# Mutational steps in a minibinder against a bacterial isochorismatase-like protein

The target was a bacterial isochorismatase-like domain-containing protein.

Target sequence: MGQNALIVADMLNDFLDPGGSLYVGARARQIIPFVAQKIAEFRTRAGVVIFVCDAHAPDDREFRYFPAHAVKGSWGARIIPELPPAPGDYQVEKTRYSAFAHTNLDDILKQEQVTEVHVVGVMTSICVMETVKELFDRDLPALVYRQGVADSDPEAHAFALKQMQRVLGAQVV

Starting binder sequence: DEAERLFQEALSHLSDEDRERALEARKNGYQIVVAIPPAKDGDSYYIQILIWNFETQRGEVIQLEVPREDIKLNLRRR

Predicted structure:
């Protein structure tokens, strides 16, 4: 039948390590064991695990709005050591907020016959919410784990959870 | 439960030193997360054990590759 995929958004050193250039905060570190547990569950059930990772050019125009971060090839662009990928996992590099923008994520989901997408990672109101919006536009059921997402702005975090549930058709659990 | 079965399978493949580390961490209340994903070619499994310290918010990962025939637990395959 259909497959479930887990998108793990931007669990990178620049966002999750206190020394990272766009560190989200201690609340983001607190999600790490939950994210690890979800990855383990998906692997045990032969689900699809997809790490989606910012990988910017050094002169990305996004840096007009954010400190430079997750530059391709840098330590900051690496997935945190607590969540090592496995050979069967996908790693998708992105240069924008949505996991779909200018990536091969659509092809991966089609190839794996994915019918439901679960989302964890950071930031709730940016990469997570923008990806959920793209899932809605594709008529792909989305599930967001409240304990598996974090944001540096608690108001944006709360809004994004409400928006994803009320408007973008995601189940928030 | 399934998490306990994964932990016991993982423990059986660890060095004595890593096994003692994992057991001591669990005894001291650290969170242990075990995954045993298959290799893409099907010849082996990777064992990944995250040991998470809630107070420091830091984790350590024990990782090793094990031949498929050495895994006793019935794991789902793709």
């Amino acid at each position: 039948m259909g497959q479930n995929a887990l998108i793990v958004a931007d669990m990178l050193n620049d966002f999750l390590d206190p020394g990272g250039s766009l560190y989200v905060g201690a609340r983001a570190r607190q999600i790490i064991p939950f994210v690890a547990q979800k990855i383990a569950e998906f692997r045990t059930r032969a689900g699809v695990v997809i790490f989606v990772c910012d990988a910017h050019a050094p002169d990305d125009r996004e840096f007009r709005y954010f400190p430079a971060h997750a530059v391709k090839g840098s330590w900051g662009a690496r997935i945190i050591p607590e969540l090592p990928p496995a050979p069967g996992d996908y790693q998708v590099e992105k240069t924008r907020y949505s996991a779909f923008a200018h990536t091969n994520l659509d092809d991966i989901l089609k190839q794996e016959q994915v019918t439901e997408v679960h989302v964890v990672g950071v930031m709730t109101s940016i990469c997570v919410m923008e990806t959920v919006k793209e899932l809605f536009d594709r008529d792909l059921p989305a599930l967001v784990y409240r304990q598996g997402v974090a944001d540096s702005d608690p108001e944006a975090h709360a809004f994004a959870l409400k928006q994803m549930q009320r408007v973008l058709g995601a189940q928030v659990v | 439960d399934e998490a306990e079965r994964l932990f016991q399978e993982a423990l059986s493949h660890l060095s004595d030193e890593d096994r003692e580390r994992a057991l001591e961490a669990r005894k001291n209340g650290y969170q242990i997360v075990v995954a045993i994903p298959p290799a893409k070619d099907g010849d082996s499994y990777y064992i990944q054990i995250l040991i998470w310290n809630f107070e420091t918010q830091r984790g350590e990962v024990i990782q090793l590759e094990v031949p498929r025939e050495d895994i006793k637990l019935n794991l789902r395959r793709r």

All structures and binding outcomes reported here were computed, and none was measured.

## 1. A35Q and P37V

On the binder's first strand, Ala35 rested against target Ala40, and Pro37 against target Arg43 and Ala86. The pair of mutations was disfavored by the calculation. Gln35 kept its neighbor and added a hydrogen bond to target Arg43, but Val37 lost target Ala86, and binder Gln48 lost its bond to the backbone of target Pro84. The losses may have outweighed the gain.

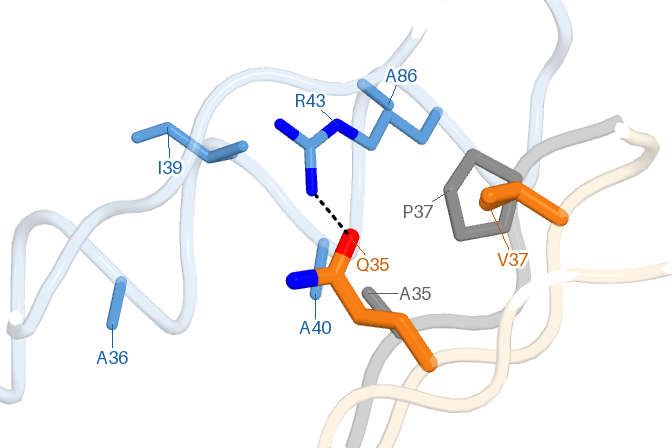
A35Q and P37V near target Ala40, Arg43 and Ala86, with old side chains gray, new ones orange and target residues blue. Each close-up shows one of several predicted models, with close polar atoms joined by dashes; the text follows the consensus of the predictions, so the two can differ.

## 2. F54E and Q57Y

Binder loop residue Phe54 grazed target Pro33, while Gln57, on the third strand, lay against target Arg29 and bonded to it through its own backbone. The predicted effect was neutral, and the starting design remained the parent. Tyr57 kept the backbone bond, met target Ala26 and hydrogen-bonded to target Gln30, whereas Glu54 made no lasting contact. The two changes may have offset each other.

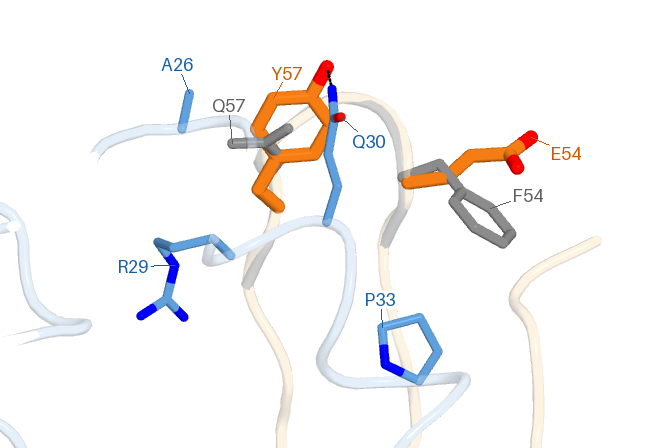
Q57Y and F54E with target Ala26, Arg29, Gln30 and Pro33.

## 3. V33S and F54M

Val33, on the binder's first strand, sat against Ala36 and Gln37 of a target helix, and binder Phe54 brushed target Pro33. The variant was far inferior by the score. Ser33 only skimmed the helix, and Met54 found no steady partner. A small polar side chain probably covered this surface poorly, although its effect was not isolated.

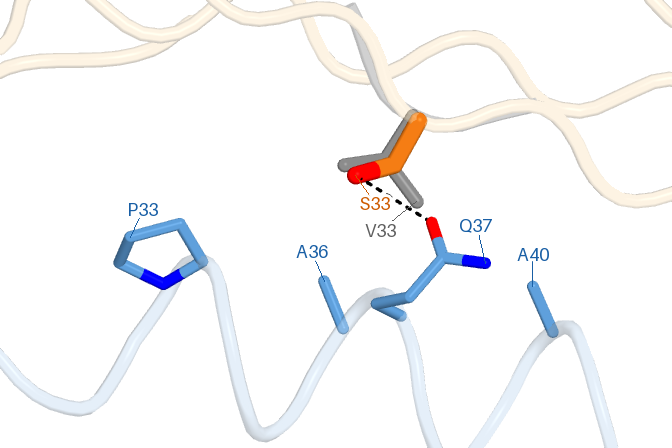
V33S with target Pro33, Ala36, Gln37 and Ala40.

## 4. G59Y and R78Y

The backbone of Gly59, on the binder's third strand, hydrogen-bonded to target Glu82, and the binder's terminal Arg78 formed a salt bridge with target Glu112. These mutations were predicted to destabilize the complex severely. No reliable binding arrangement emerged, so new contacts could not be assigned. One possibility is that tyrosine did not fit where glycine had allowed a close approach.

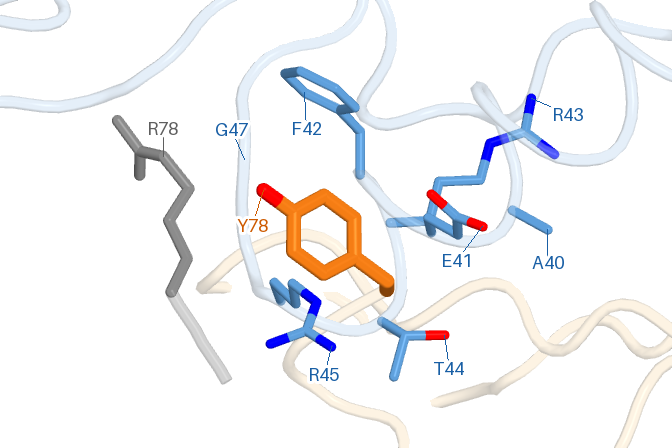
R78Y overlaid on the parent's pose, near target Arg43, Thr44 and Arg45.

## 5. Q31K and L50V

Binder Gln31, on the first strand, lightly touched target Pro33, and Leu50, on the second, leaned on target Glu82. The predicted effect was strongly negative. Lys31 made firmer contact with the proline, but Val50 hardly reached the glutamate, and binder Val61 parted from target Pro84. Valine may have been too short to replace leucine.

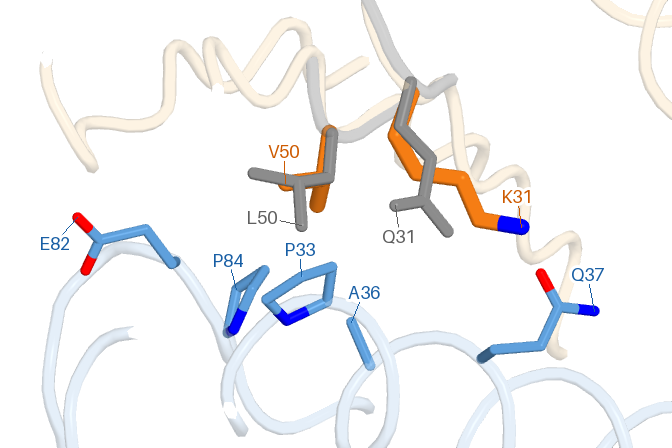
L50V and Q31K with target Pro33, Glu82 and Pro84.

## 6. A35G and Q48K

Binder Ala35 contacted target Ala40, while Gln48, on the second strand, hydrogen-bonded to target Arg43 and the backbone of target Pro84. The calculation heavily disfavored this variant. Gly35 retained little contact, and Lys48 lay against target Ala86 with neither bond. Glutamine can both donate and accept hydrogen bonds, whereas lysine only donates and was probably repelled by the arginine.

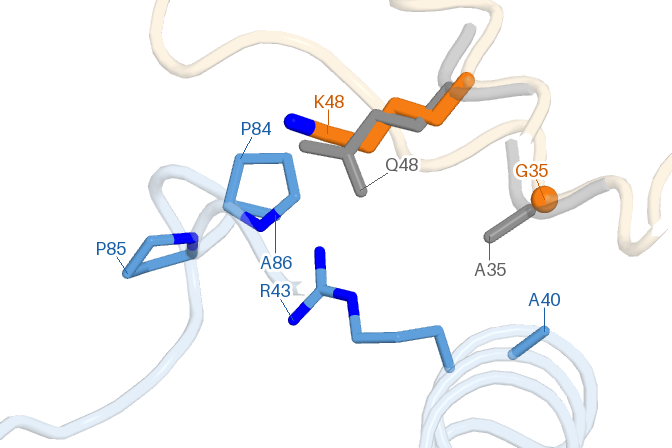
Q48K and A35G with target Ala40, Arg43, Pro84 and Ala86.

## 7. A35I and L50I

In the parent, Ala35 met target Ala40 and Leu50 met target Glu82. By the score, the double isoleucine variant was greatly inferior. Ile35 preserved its contact, but Ile50 only grazed target Ala36 and Glu82, and binder Val33 lost target Gln37. As with valine, branching close to the backbone may have suited position 50 poorly.

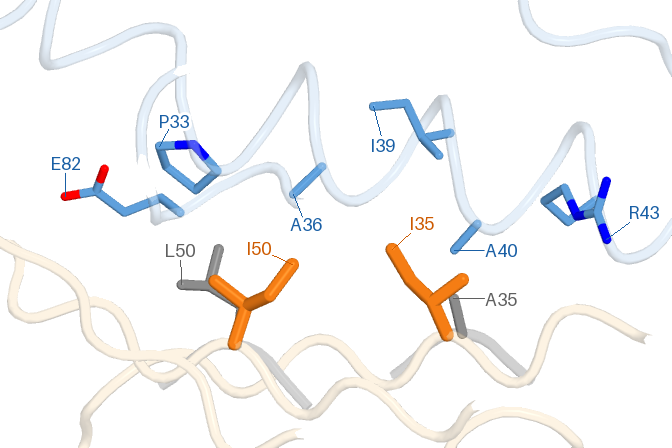
A35I and L50I with target Ala36, Ala40 and Glu82.

## 8. E2D and W52D

Glu2, in the binder's first helix, formed a salt bridge with target Arg45. Trp52, on the second strand, spanned target Arg29, Ile32 and Pro33. A large destabilization of the complex was predicted, and the binder could not be placed with confidence. Losing the broad indole ring seemed a likelier cause than shortening an acidic side chain, but the two were not separated.

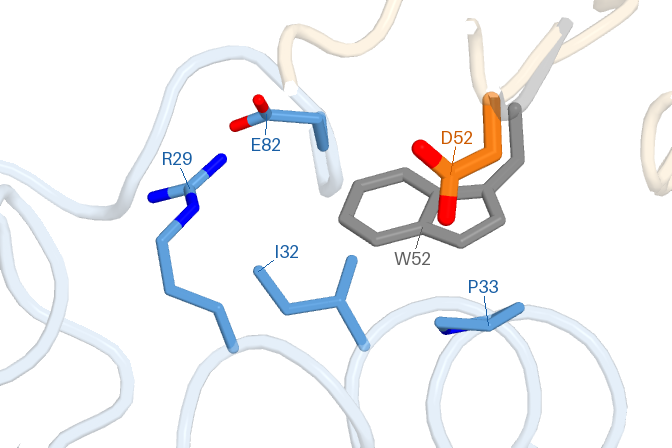
W52D overlaid on the parent's pose, with target Arg29, Ile32, Pro33 and Glu82.

## 9. R58M and R78Q

Binder Arg58, on the third strand, lay near the like charge of target Arg29, and binder Arg78 paired with target Glu112. The predicted effect was negative. Met58 removed the charge conflict but made little contact, and Gln78 gave up the salt bridge. Binder Gly59 also lost its bond to target Glu82. Relief of the repulsion apparently did not repay these losses.

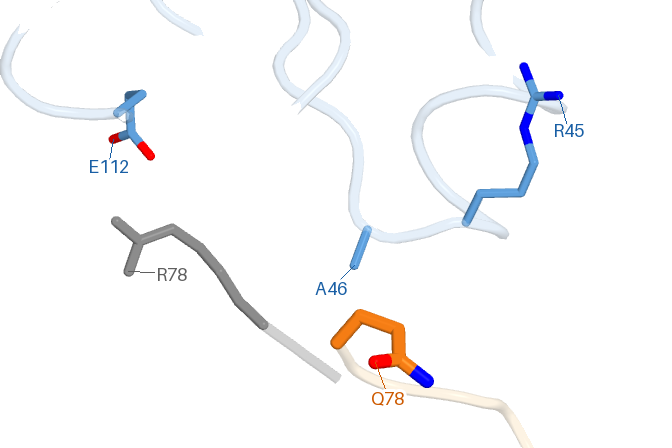
R78Q with target Arg45, Ala46 and Glu112.

## 10. V33H and R76L

Binder Val33 covered target Ala36 and Gln37, and Arg76, in the binder's tail, rested on target Arg45. This combination was strongly disfavored by the calculation. It yielded no dependable structure of the complex. Histidine may have been too bulky or polar for the space against the target helix, though a cost from Leu76 could not be excluded.

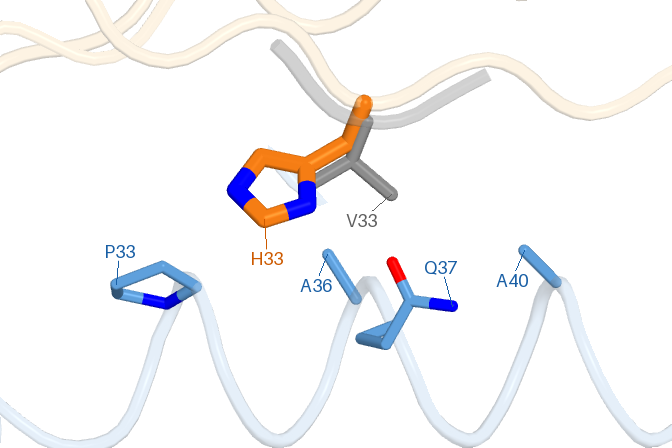
V33H with target Pro33, Ala36, Gln37 and Ala40.

## 11. Q31I and G59R

Binder Gln31 made marginal contact with target Pro33, and the backbone of binder Gly59 bonded to target Glu82. The mutant proved far inferior by the score, and its position on the target was uncertain. Arginine could in principle have paired with the glutamate, so the result suggested, as in step 4, little room for a large side chain.

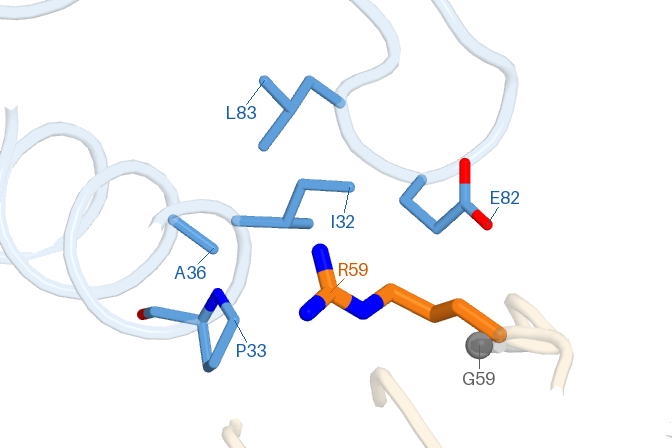
G59R overlaid on the parent's pose, with target Ile32, Pro33, Glu82 and Leu83.

## 12. A35D and K40N

Binder Ala35 adjoined target Ala40, and Lys40, in a binder loop, brushed target Pro87. The calculation neither favored nor disfavored the pair, and the parent was retained. Asp35 kept the alanine contact and formed a salt bridge with target Arg43, while Asn40 remained peripheral. Binder Gly59 lost its backbone bond, which may have cancelled the gain.

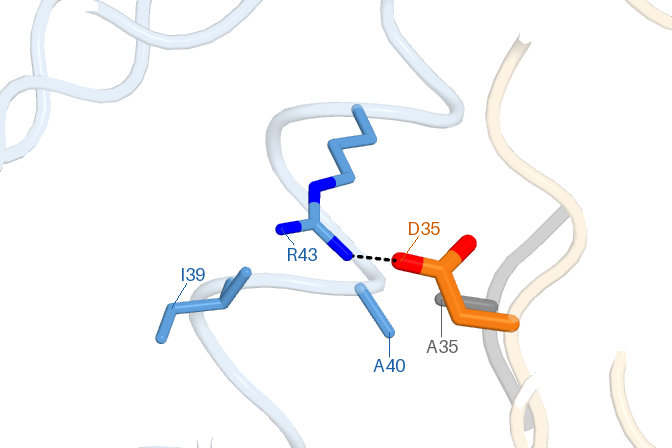
A35D with target Ile39, Ala40 and Arg43.

## 13. E2K and Q48D

Binder Glu2 paired with target Arg45, and binder Gln48 bridged target Arg43 and the backbone of target Pro84. The predicted effect was sharply negative, with no trustworthy binding mode. Lys2 would have faced a like charge, and Asp48 would have been shorter and unable to donate a bond to the backbone. Either change could have been responsible.

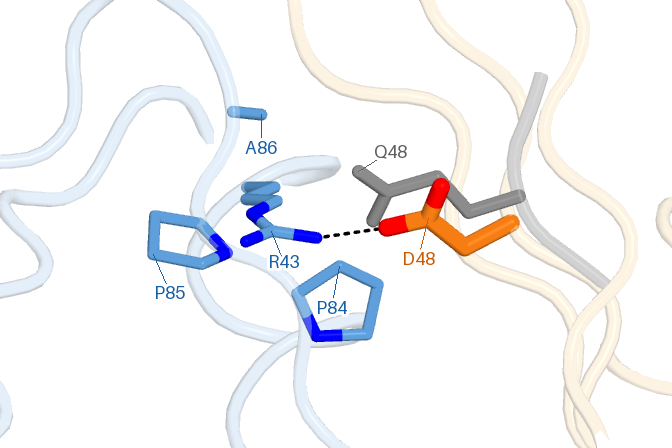
Q48D with target Arg43, Pro84, Pro85 and Ala86.

## 14. L50S and R77V

Binder Leu50 pressed against target Glu82, whereas Arg77, in the tail, scarcely reached target Ala46. The mutations were predicted to destabilize the complex greatly, and the binder's placement was unresolved. Serine probably removed needed nonpolar bulk, consistent with the earlier replacements of Leu50.

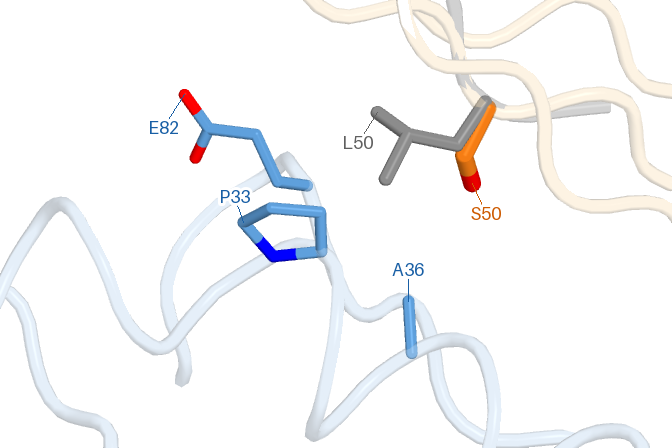
L50S overlaid on the parent's pose, with target Pro33, Ala36 and Glu82.

## 15. V33Y and W52S

Binder Val33 touched target Ala36 and Gln37, and binder Trp52 touched target Arg29, Ile32 and Pro33. The calculation disfavored the variant by a wide margin and gave no credible interface. An aromatic ring at position 33 apparently could not make up for the one removed from position 52, and may itself have crowded the helix.

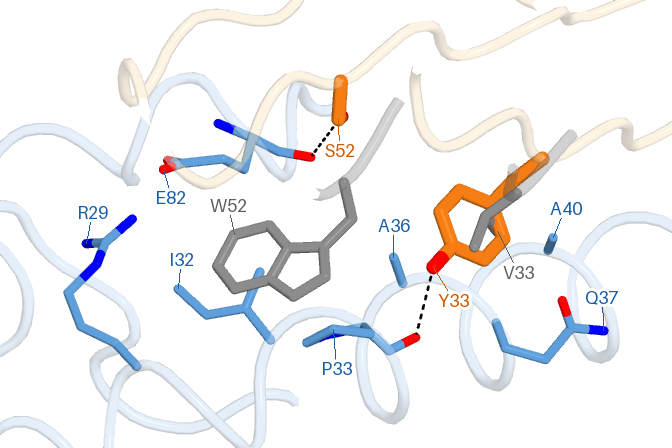
V33Y and W52S with target Arg29, Ile32, Pro33, Ala36 and Gln37.

## 16. P37Q and Q57L

Binder Pro37 contacted target Arg43 and Ala86, and binder Gln57 engaged target Arg29 through packing and a backbone bond. This pair was predicted to stabilize the complex, and the variant became the parent. Binder Gln37 lay along target Arg43 and hydrogen-bonded to it. Leu57 kept both earlier interactions and extended to target Ala26 and Gln30, while binder Tyr46 gained target Ala86. The added bond and broader packing may both have contributed.

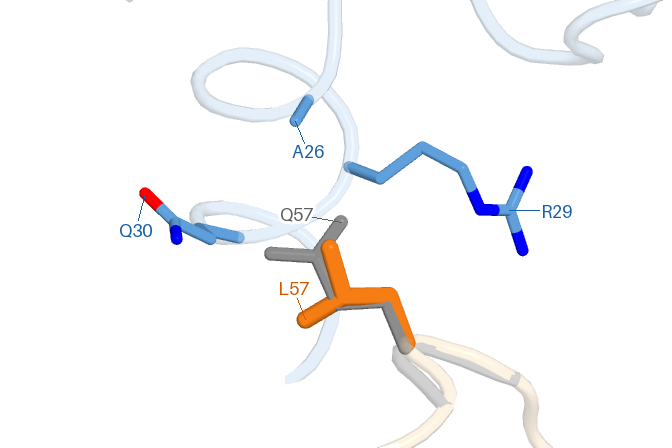
Q57L with target Ala26, Arg29 and Gln30.

## 17. R76P and R77E

In the new parent's tail, Arg76 only skimmed target Thr44 and Arg45, and Arg77 grazed target Ala46. The variant was about equivalent by the score and was not kept. Pro76 settled against the threonine and arginine, Glu77 stayed marginal, and binder Tyr46 lost target Ala86. Packing gained at one site may have been balanced by the loss at the other.

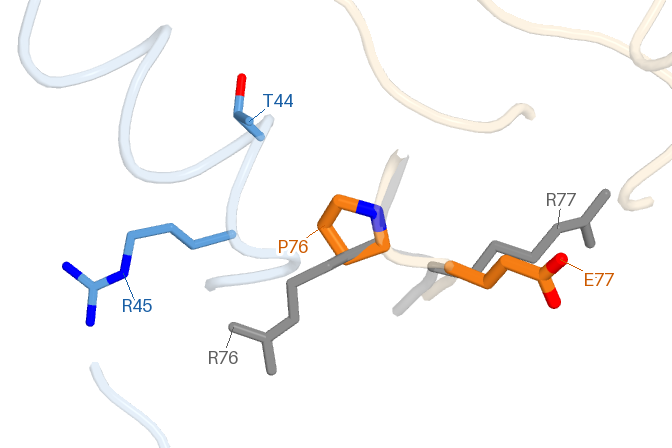
R76P and R77E with target Thr44 and Arg45.

## 18. Y45H and R76P

Tyr45, on the binder's second strand, had no persistent target contact, and binder Arg76 lightly touched target Thr44 and Arg45. The predicted effect was positive, and both mutations were kept. Pro76 fitted against target Thr44, Arg45 and Ala46, while His45 also lacked a steady partner. Binder Gln37 exchanged its bond to target Arg43 for one to the backbone of target Gly88 and gained contact with target Ala86. Proline may have helped seat the tail, but it brought no net gain alongside R77E, and the contacts did not establish what His45 contributed.

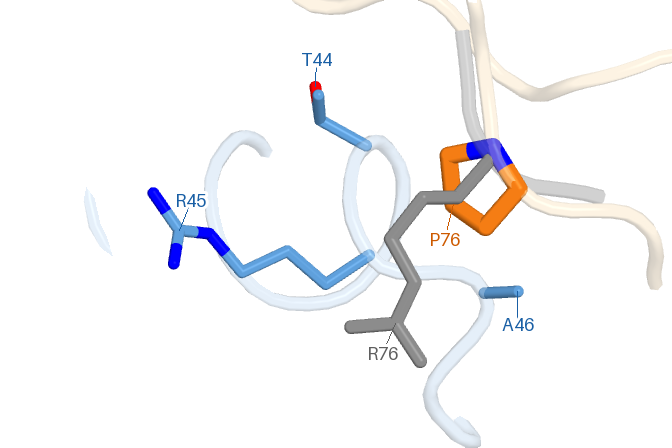
R76P with target Thr44, Arg45 and Ala46.

## Final design and target preferences

The best design came from step 18 and carried P37Q, Y45H, Q57L and R76P. It was far superior to the starting design by the score, and its interface was predicted with confidence.

Final binder sequence: DEAERLFQEALSHLSDEDRERALEARKNGYQIVVAIQPAKDGDSHYIQILIWNFETLRGEVIQLEVPREDIKLNLPRR

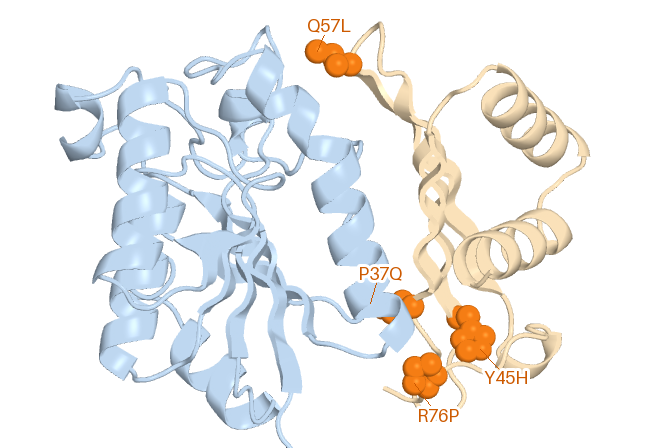
The whole final complex, with the target pale blue, the binder pale orange and side chains that differ from the start as orange spheres.

Because mutations came in pairs, preferences at single positions were inferred. The predictions favored keeping the core of the binder's sheet: compact, nonpolar Val33 and aromatic Trp52 against the target's helical surface, Leu50 and minimal Gly59 beside target Glu82, and the Gln48 amide between target Arg43 and the backbone of target Pro84. Every variant altered at one of these positions was strongly disfavored, as were both that replaced binder Glu2, the partner of target Arg45.

Around this core, the calculation favored combinations that placed a hydrogen-bonding glutamine at binder position 37, a leucine at 57 against target Ala26, Arg29 and Gln30, and a proline at 76 against target Thr44 to Ala46. Binder position 35 tolerated aspartate without net benefit. The predictions argued against polar or bulky residues at binder position 33, charge at 48, small or β-branched residues at 50, removal of the ring at 52 and large side chains at 59.